The target is immunity protein 50 of a polymorphic toxin system from Paenibacillus sp. CF384, or possibly one domain of it.

Target sequence: MWVDCLDRNIFIKSLYREVPHLKDIRINGLSIKDEGNRVTLGFDMPYYAEFPPQKWSGLGYRLIFVEVDLFGIKELAIKSSKNTYRGDILIEKDDNHILNVKIEGAVNATIQAECGLIQRVSAY

The binder is a nanobody with this starting sequence: QVQLVESGGGLVQVGGSLRLSCVVSGSSSDAILVGWYRQAPGKRREMVADITDDGSPEYAGSVKGRFTISRDNAKKTSYLQMNNVKPEDTGVYYCRLFRRGSYWGQGTQVTVSS

Co-folded model of the target and the binder:
Amino acid sequence: MWVDCLDRNIFIKSLYREVPHLKDIRINGLSIKDEGNRVTLGFDMPYYAEFPPQKWSGLGYRLIFVEVDLFGIKELAIKSSKNTYRGDILIEKDDNHILNVKIEGAVNATIQAECGLIQRVSAY
Amino acid sequence: QVQLVESGGGLVQVGGSLRLSCVVSGSSSDAILVGWYRQAPGKRREMVADITDDGSPEYAGSVKGRFTISRDNAKKTSYLQMNNVKPEDTGVYYCRLFRRGSYWGQGTQVTVSS
């Protein structure tokens, strides 16, 4: 699963019986920081939590926002012909433990990084 | 150059307590994430606990409520307080640091005996 490639994945894994694949999802943002050594990818999960924590009860939440930080960027390519981003996100590690992130859809991107972590998981 | 030195491992009886320390030496205390991992014989290395630079900890389910991670940025040190240890906690414990990449210590052995 894509989530197993990232550190700080325990909370998001608790929200679902199985963390869903990232197909046709809303991409909220893609930020390049630290002279290109850090990339932040923000997106919505395909559906709300199956097992939300009690502190979210009664607040009218319908969506889950996730922010992933990637570090030690080895390759970054982004190509887009639109300004409304939806697509599939694929995250995997290769045999050298390099993190490969691919976005396919209204925006196309390839990102190679040494590591990544889930920075934020929030409901809204 | 960044170096990580673990200490505090050893033999501990079931139900006992042990405190592991990881001292970071070198140029930076700017770690985004500091963590502890363990590897039991014949098993893959697994996350035990981690803590962000703003002090937000995360724990593996098998240790939650028994272990506490903390960091002292002034001393460039992270701690893993292990309480109510179980035989399953036996293994080599590794300190890990995330800063522009990741770094590992050489590990310290923890052995839980009955």

The target site spans loops (D7 to N9, D34, E35, G72), helical I10 and F11, and strands that include N37, R38, F71, E114, C115, L117 and Q119. Numbering is sequential along each chain, not by an antibody scheme.

All structures are predicted, and every binding outcome is computed from them rather than measured. Each variant changes the binder and is compared with the parent sequence, the best design so far.

## R96Y in CDR3

Q: Would you expect R96Y to loosen the binder's hold?

A: Yes, the predicted hold loosens greatly. R96 forms a salt bridge with target D7, which neutral tyrosine cannot reproduce, and no reliable binding pose emerges.

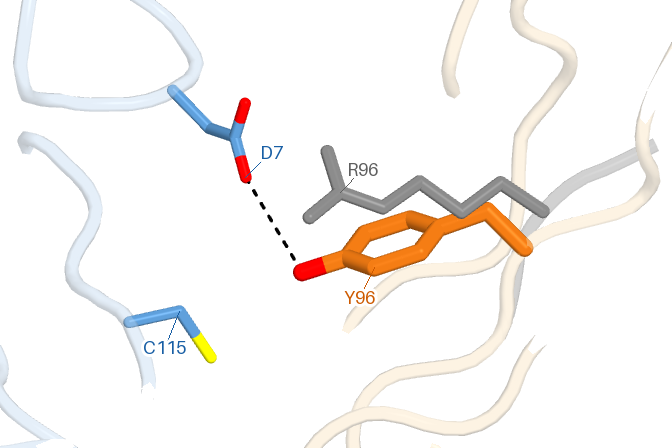
R96Y near target D7 and C115, with the old side chain gray, the new one orange and target residues blue. These views use one predicted model apiece and draw its polar contacts as dashes; the text counts only contacts that most of the models share.

## E58Q+R100G in CDR2 and CDR3

Q: How does E58Q+R100G alter the interaction?

A: The modelled interaction is greatly diminished, with no dependable pose. In the parent, E58 rests against target R8 and I10, while R100 pairs with target D34 and touches N37. Both charges disappear together, so neither change can be blamed alone.

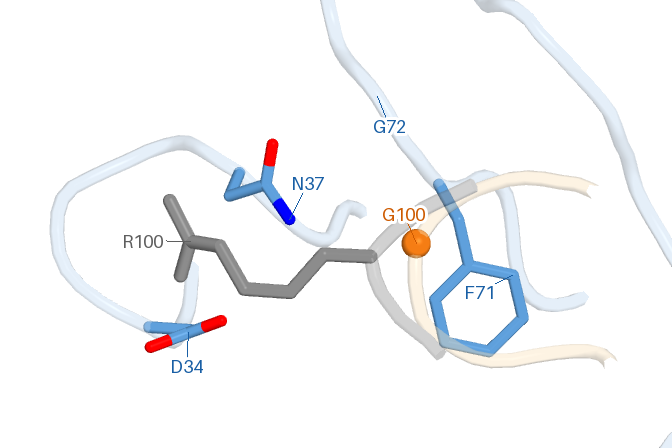
R100G superimposed on the parent, with target D34, N37, F71 and G72.

## R99W in CDR3

Q: How would you characterise the impact of R99W on the bound state?

A: The predicted bound state is stabilised, and R99W is carried forward. Neither side chain contacts the target consistently. However, binder F98 gains packing against target F71 and L117, and binder E58 gains a hydrogen bond to the target F11 backbone. The benefit seems indirect, perhaps through the loop's shape.

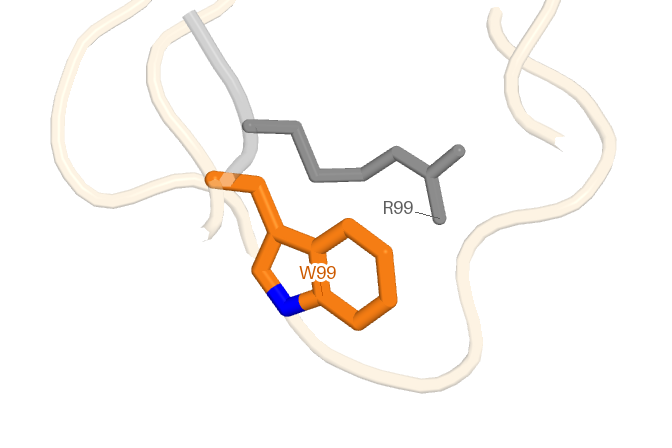
R99W, with no target residue close enough to draw.

## S102A in CDR3

Q: Does S102A lose or gain affinity?

A: Predicted affinity stays about level, so the parent remains. Serine grazes target E114 and C115, while alanine sits against C115. The hydroxyl appears dispensable.

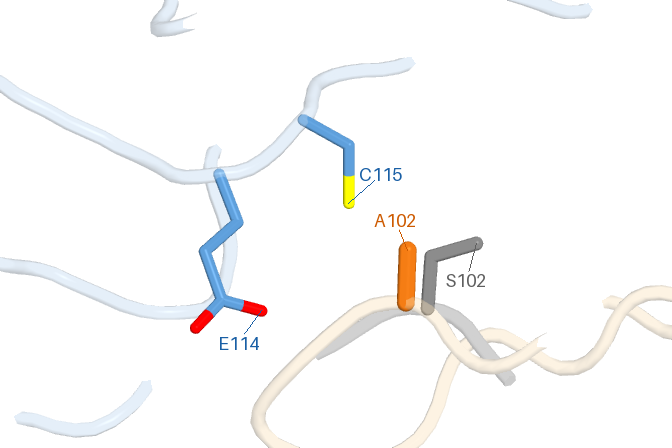
S102A beside target E114 and C115.

## R100N in CDR3

Q: Judge R100N: does binding drop?

A: Yes, computed binding drops. R100 now forms salt bridges with target D34 and E35, packs against D34 and N37, and shares a backbone hydrogen bond with G72. Asparagine keeps only the N37 contact, probably lacking the reach and charge for the acidic pair.

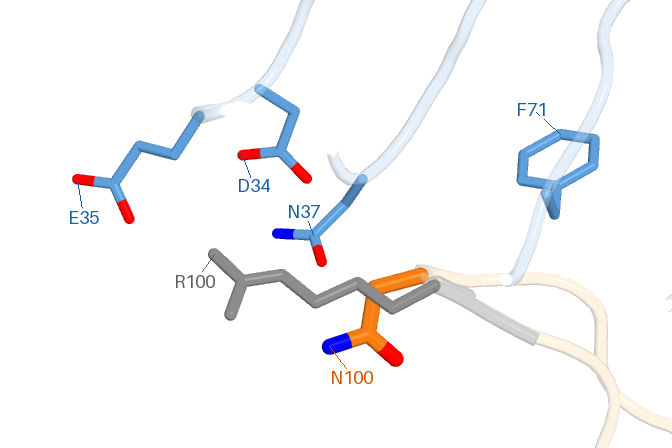
R100N with target D34, E35, N37 and F71.

## E58Y in CDR2

Q: Would you expect E58Y to loosen the hold?

A: Yes, it loosens in the model. Glutamate lies against target R8 and I10 and bonds to the F11 backbone, whereas tyrosine merely brushes all three. Binder Y37, M47 and T52 also lose contacts, suggesting that the ring unsettles its surroundings.

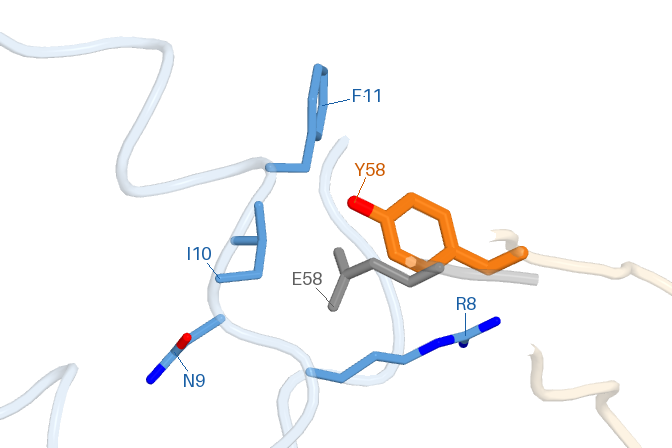
E58Y with target R8, N9, I10 and F11.

## I32F in CDR1

Q: How does I32F alter the interaction?

A: The predicted interaction is essentially unaltered, and I32 stays. Both side chains lean on target F71, so either hydrophobic shape seems adequate.

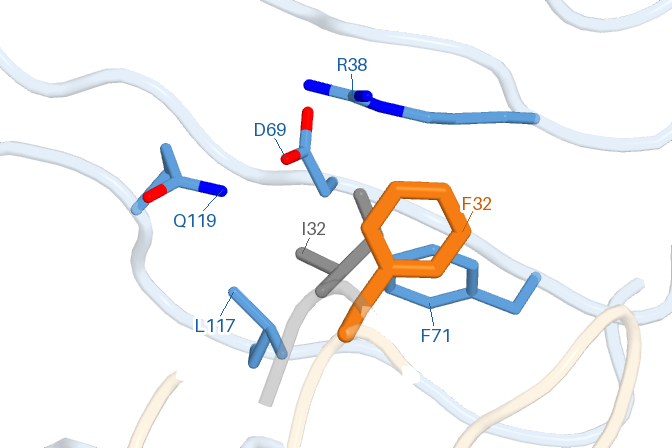
I32F with target R38, D69, F71, L117 and Q119.

## E58W in CDR2

Q: What impact does E58W have on the bound state?

A: The computed bound state is strongly destabilised, with no convincing pose. Tryptophan is bulky and lacks the carboxylate that suits target R8 and the F11 backbone, either of which could explain the loss.

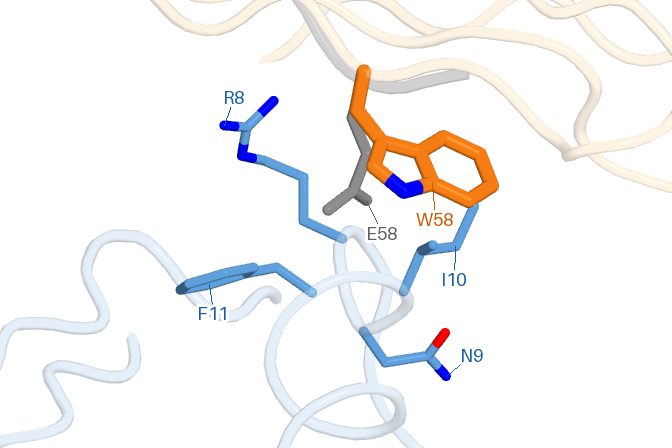
E58W superimposed on the parent, with target R8, N9, I10 and F11.

## S102K in CDR3

Q: Does S102K lose or gain affinity?

A: It loses predicted affinity. Lysine packs against target C115 but forms no salt bridge with nearby E114. Binder M47 loses target I10, and binder E58 loses its bond to F11. The longer side chain may shift the binder.

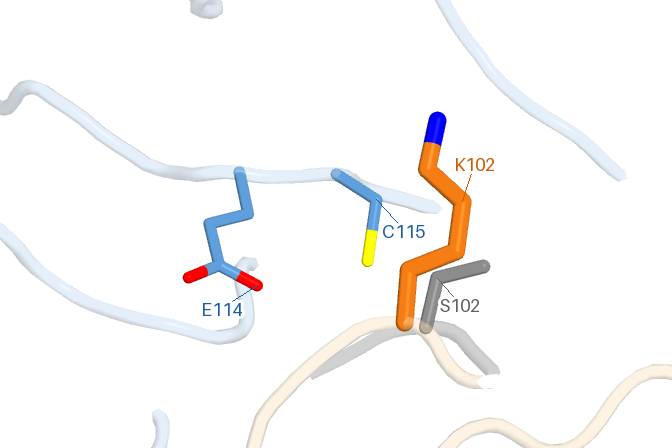
S102K beside target E114 and C115.

## S102T in CDR3

Q: Judge S102T: does binding drop?

A: No, modelled binding holds roughly steady, and S102 stays. Threonine adds a backbone hydrogen bond with target E114 and packs against C115. Possibly offsetting this, binder E58 loses its F11 bond, and binder D50 approaches the like-charged target D7.

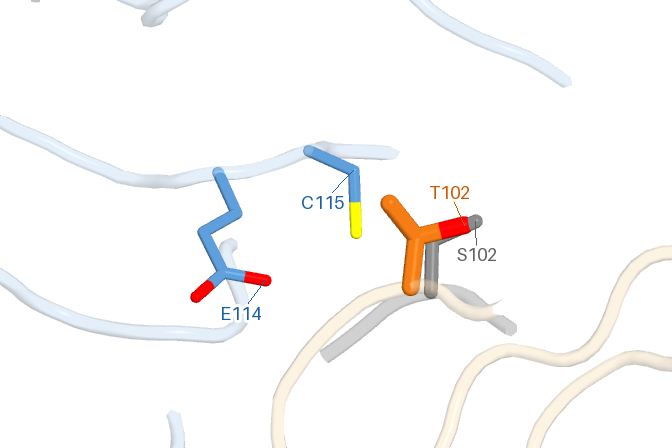
S102T beside target E114 and C115.

## R100D in CDR3

Q: Would you expect R100D to loosen the hold?

A: Yes, the predicted hold loosens sharply, and no trustworthy pose remains. Aspartate puts negative charge where arginine pairs with target D34 and E35. Repulsion would explain why it fares worse than neutral asparagine.

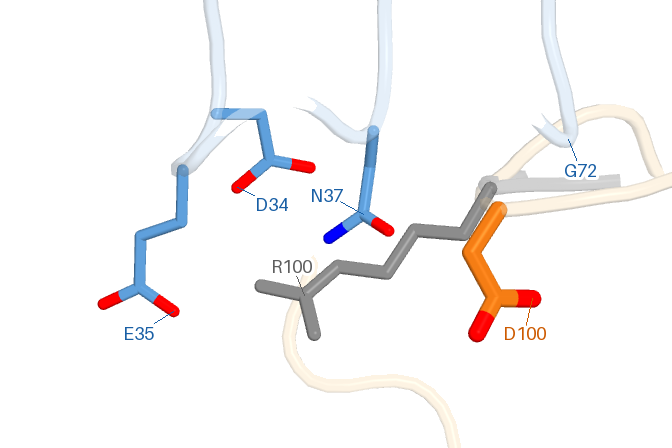
R100D with target D34, E35, N37 and G72.

## L33D in CDR1

Q: How does L33D alter the interaction?

A: The computed interaction is greatly diminished. Leucine packs against target R8 and L117. Aspartate gains a salt bridge with R8, but binder I32, M47 and S56 lose their contacts with target F71, I10 and R8, respectively. A charge beside hydrophobic L117 may cost more than the bridge repays.

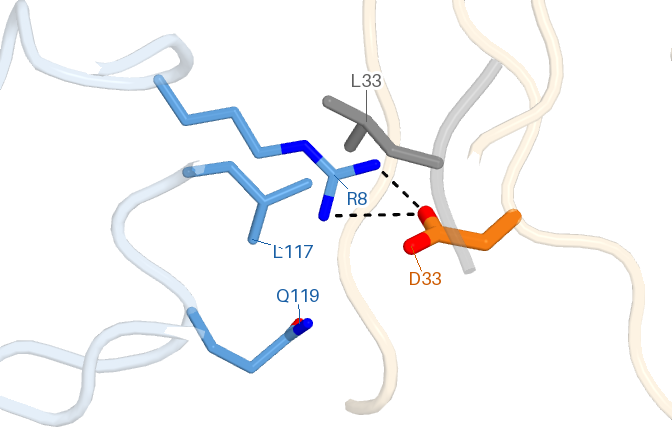
L33D with target R8, L117 and Q119.

## D30S in CDR1

Q: What impact does D30S have on the bound state?

A: The modelled bound state is about the same, so D30 stays. Neither residue makes lasting contact with the target.

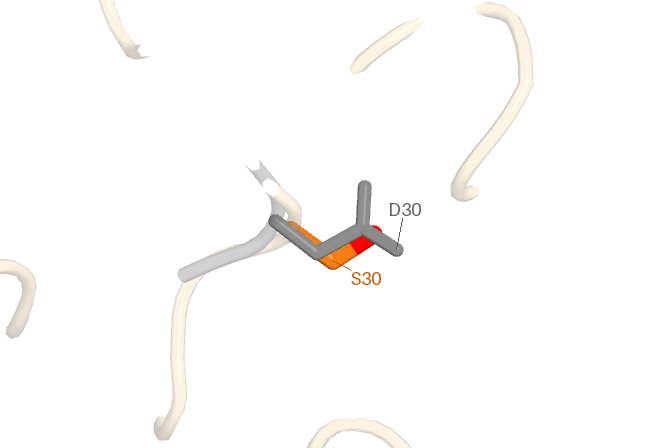
D30S, with no target residue within drawing range.

## L33S+F98Y in CDR1 and CDR3

Q: Does L33S+F98Y lose or gain affinity?

A: It gains predicted affinity, and both changes join the parent sequence. Y98 keeps phenylalanine's packing against target D7, F71, C115 and L117 and adds a hydrogen bond to D7, while binder Y37 loses its own. S33 only skims target R8, L117 and Q119, so leucine's packing seems dispensable here. Neither change is tested alone, so the credit belongs to the pair.

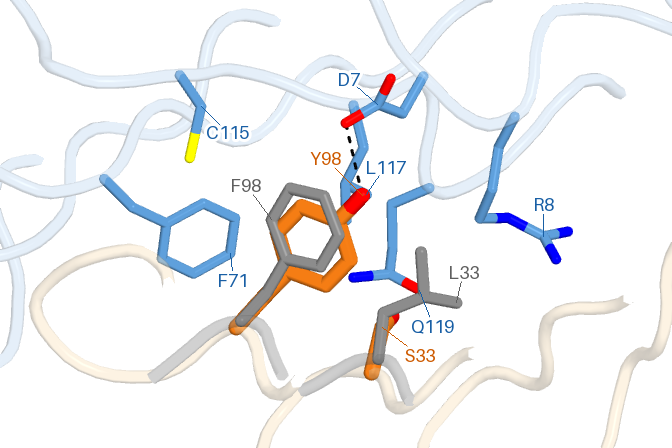
L33S+F98Y with target D7, R8, F71, C115, L117 and Q119.

## S102F in CDR3

Q: Judge S102F: does binding drop?

A: Yes, predicted binding drops steeply. The ring presses against target E114 and C115. Binder S33 and I51 gain hydrogen bonds with target R8, and binder D53 pairs with target R38. Yet binder I32 loses target R38 and F71, and binder S56 loses R8. As with lysine, a large side chain seems to displace the binder.

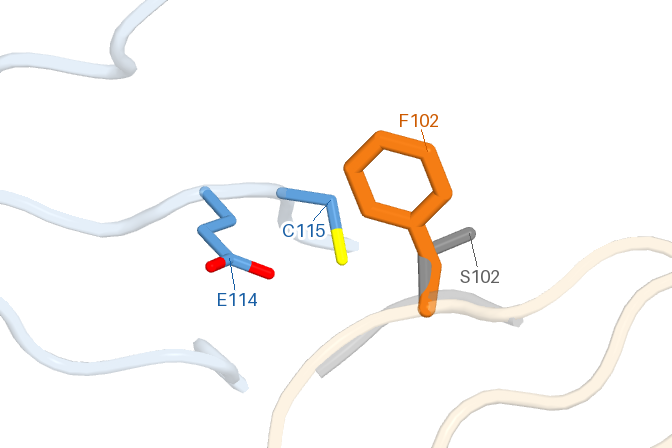
S102F beside target E114 and C115.

## T52E+R100G in CDR2 and CDR3

Q: Would you expect T52E+R100G to loosen the hold?

A: Yes, the computed hold is far looser, with no credible pose. In the parent, T52 lies against target R8 and Q119. Losing R100's salt bridges to target D34 and E35 is a likely cause, but the share of T52E is unknown.

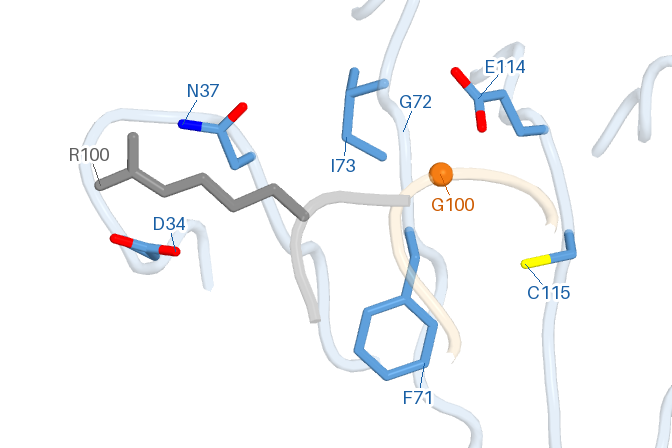
R100G superimposed on the parent, with target D34, N37, F71, G72, I73, E114 and C115.

## G101R in CDR3

Q: How does G101R alter the interaction?

A: The predicted interaction is enhanced, and G101R is kept. Glycine scarcely reaches target F71, G72 and E114. Arginine forms a salt bridge with E114, the probable source of the gain, and binder S33 acquires a hydrogen bond to target Q119.

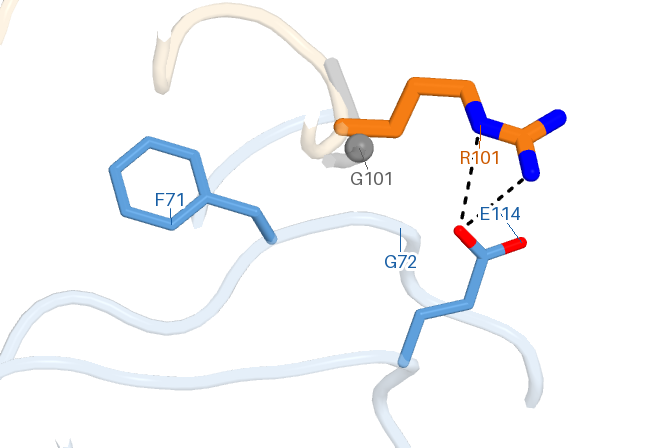
G101R with target F71, G72 and E114.

## R96D in CDR3

Q: What impact does R96D have on the bound state?

A: The modelled bound state is strongly destabilised. The salt bridge to target D7 vanishes, aspartate finds no steady partner, and the binder adopts a different pose. Together with R96Y, this suggests that D7 needs a positive partner here.

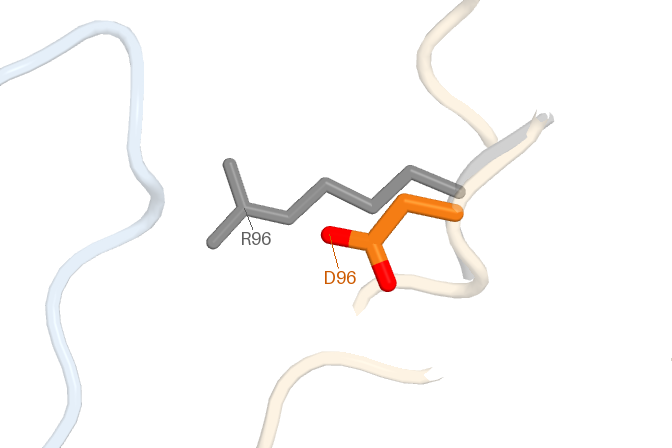
R96D with the two binders superimposed and no target residue close enough to draw.

## What this target wants

The best design carries L33S+F98Y+R99W+G101R. It is predicted to bind far better than the start, with a confidently modelled interface.

Final sequence: QVQLVESGGGLVQVGGSLRLSCVVSGSSSDAISVGWYRQAPGKRREMVADITDDGSPEYAGSVKGRFTISRDNAKKTSYLQMNNVKPEDTGVYYCRLYWRRSYWGQGTQVTVSS

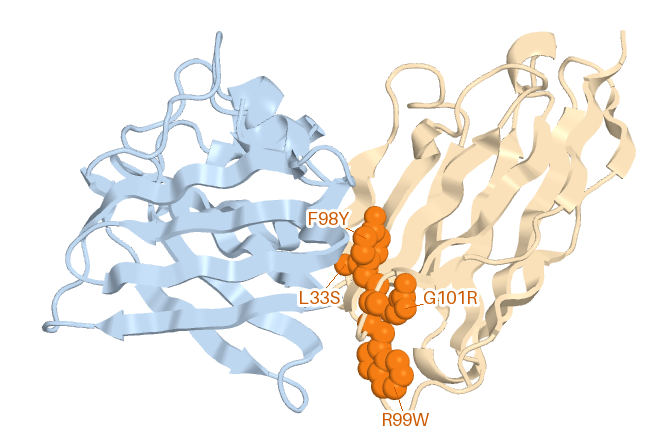
The final complex, with the target pale blue, the binder pale orange and side chains that differ from the start as orange spheres.

The predictions favor three CDR3 arginines facing the target's acids: R96 for D7, R100 for D34 and E35, and R101 for E114. They also favor an aromatic residue at binder position 98, covering target F71, C115 and L117. Tyrosine there, paired with serine at 33, adds hydrogen bonding. Tryptophan at 99 helps, apparently indirectly.

In CDR2, the models favor keeping E58 against target R8, I10 and the F11 backbone. Binder D50 also pairs with R8, though it is never varied. Binder position 32 accepts isoleucine or phenylalanine against target F71, and position 102 suits small residues such as serine, alanine or threonine.

The predictions disfavor removing or reversing the charge at 96 or 100, large rings at 58, aspartate at 33, and long or bulky side chains at 102, even when these bring new contacts.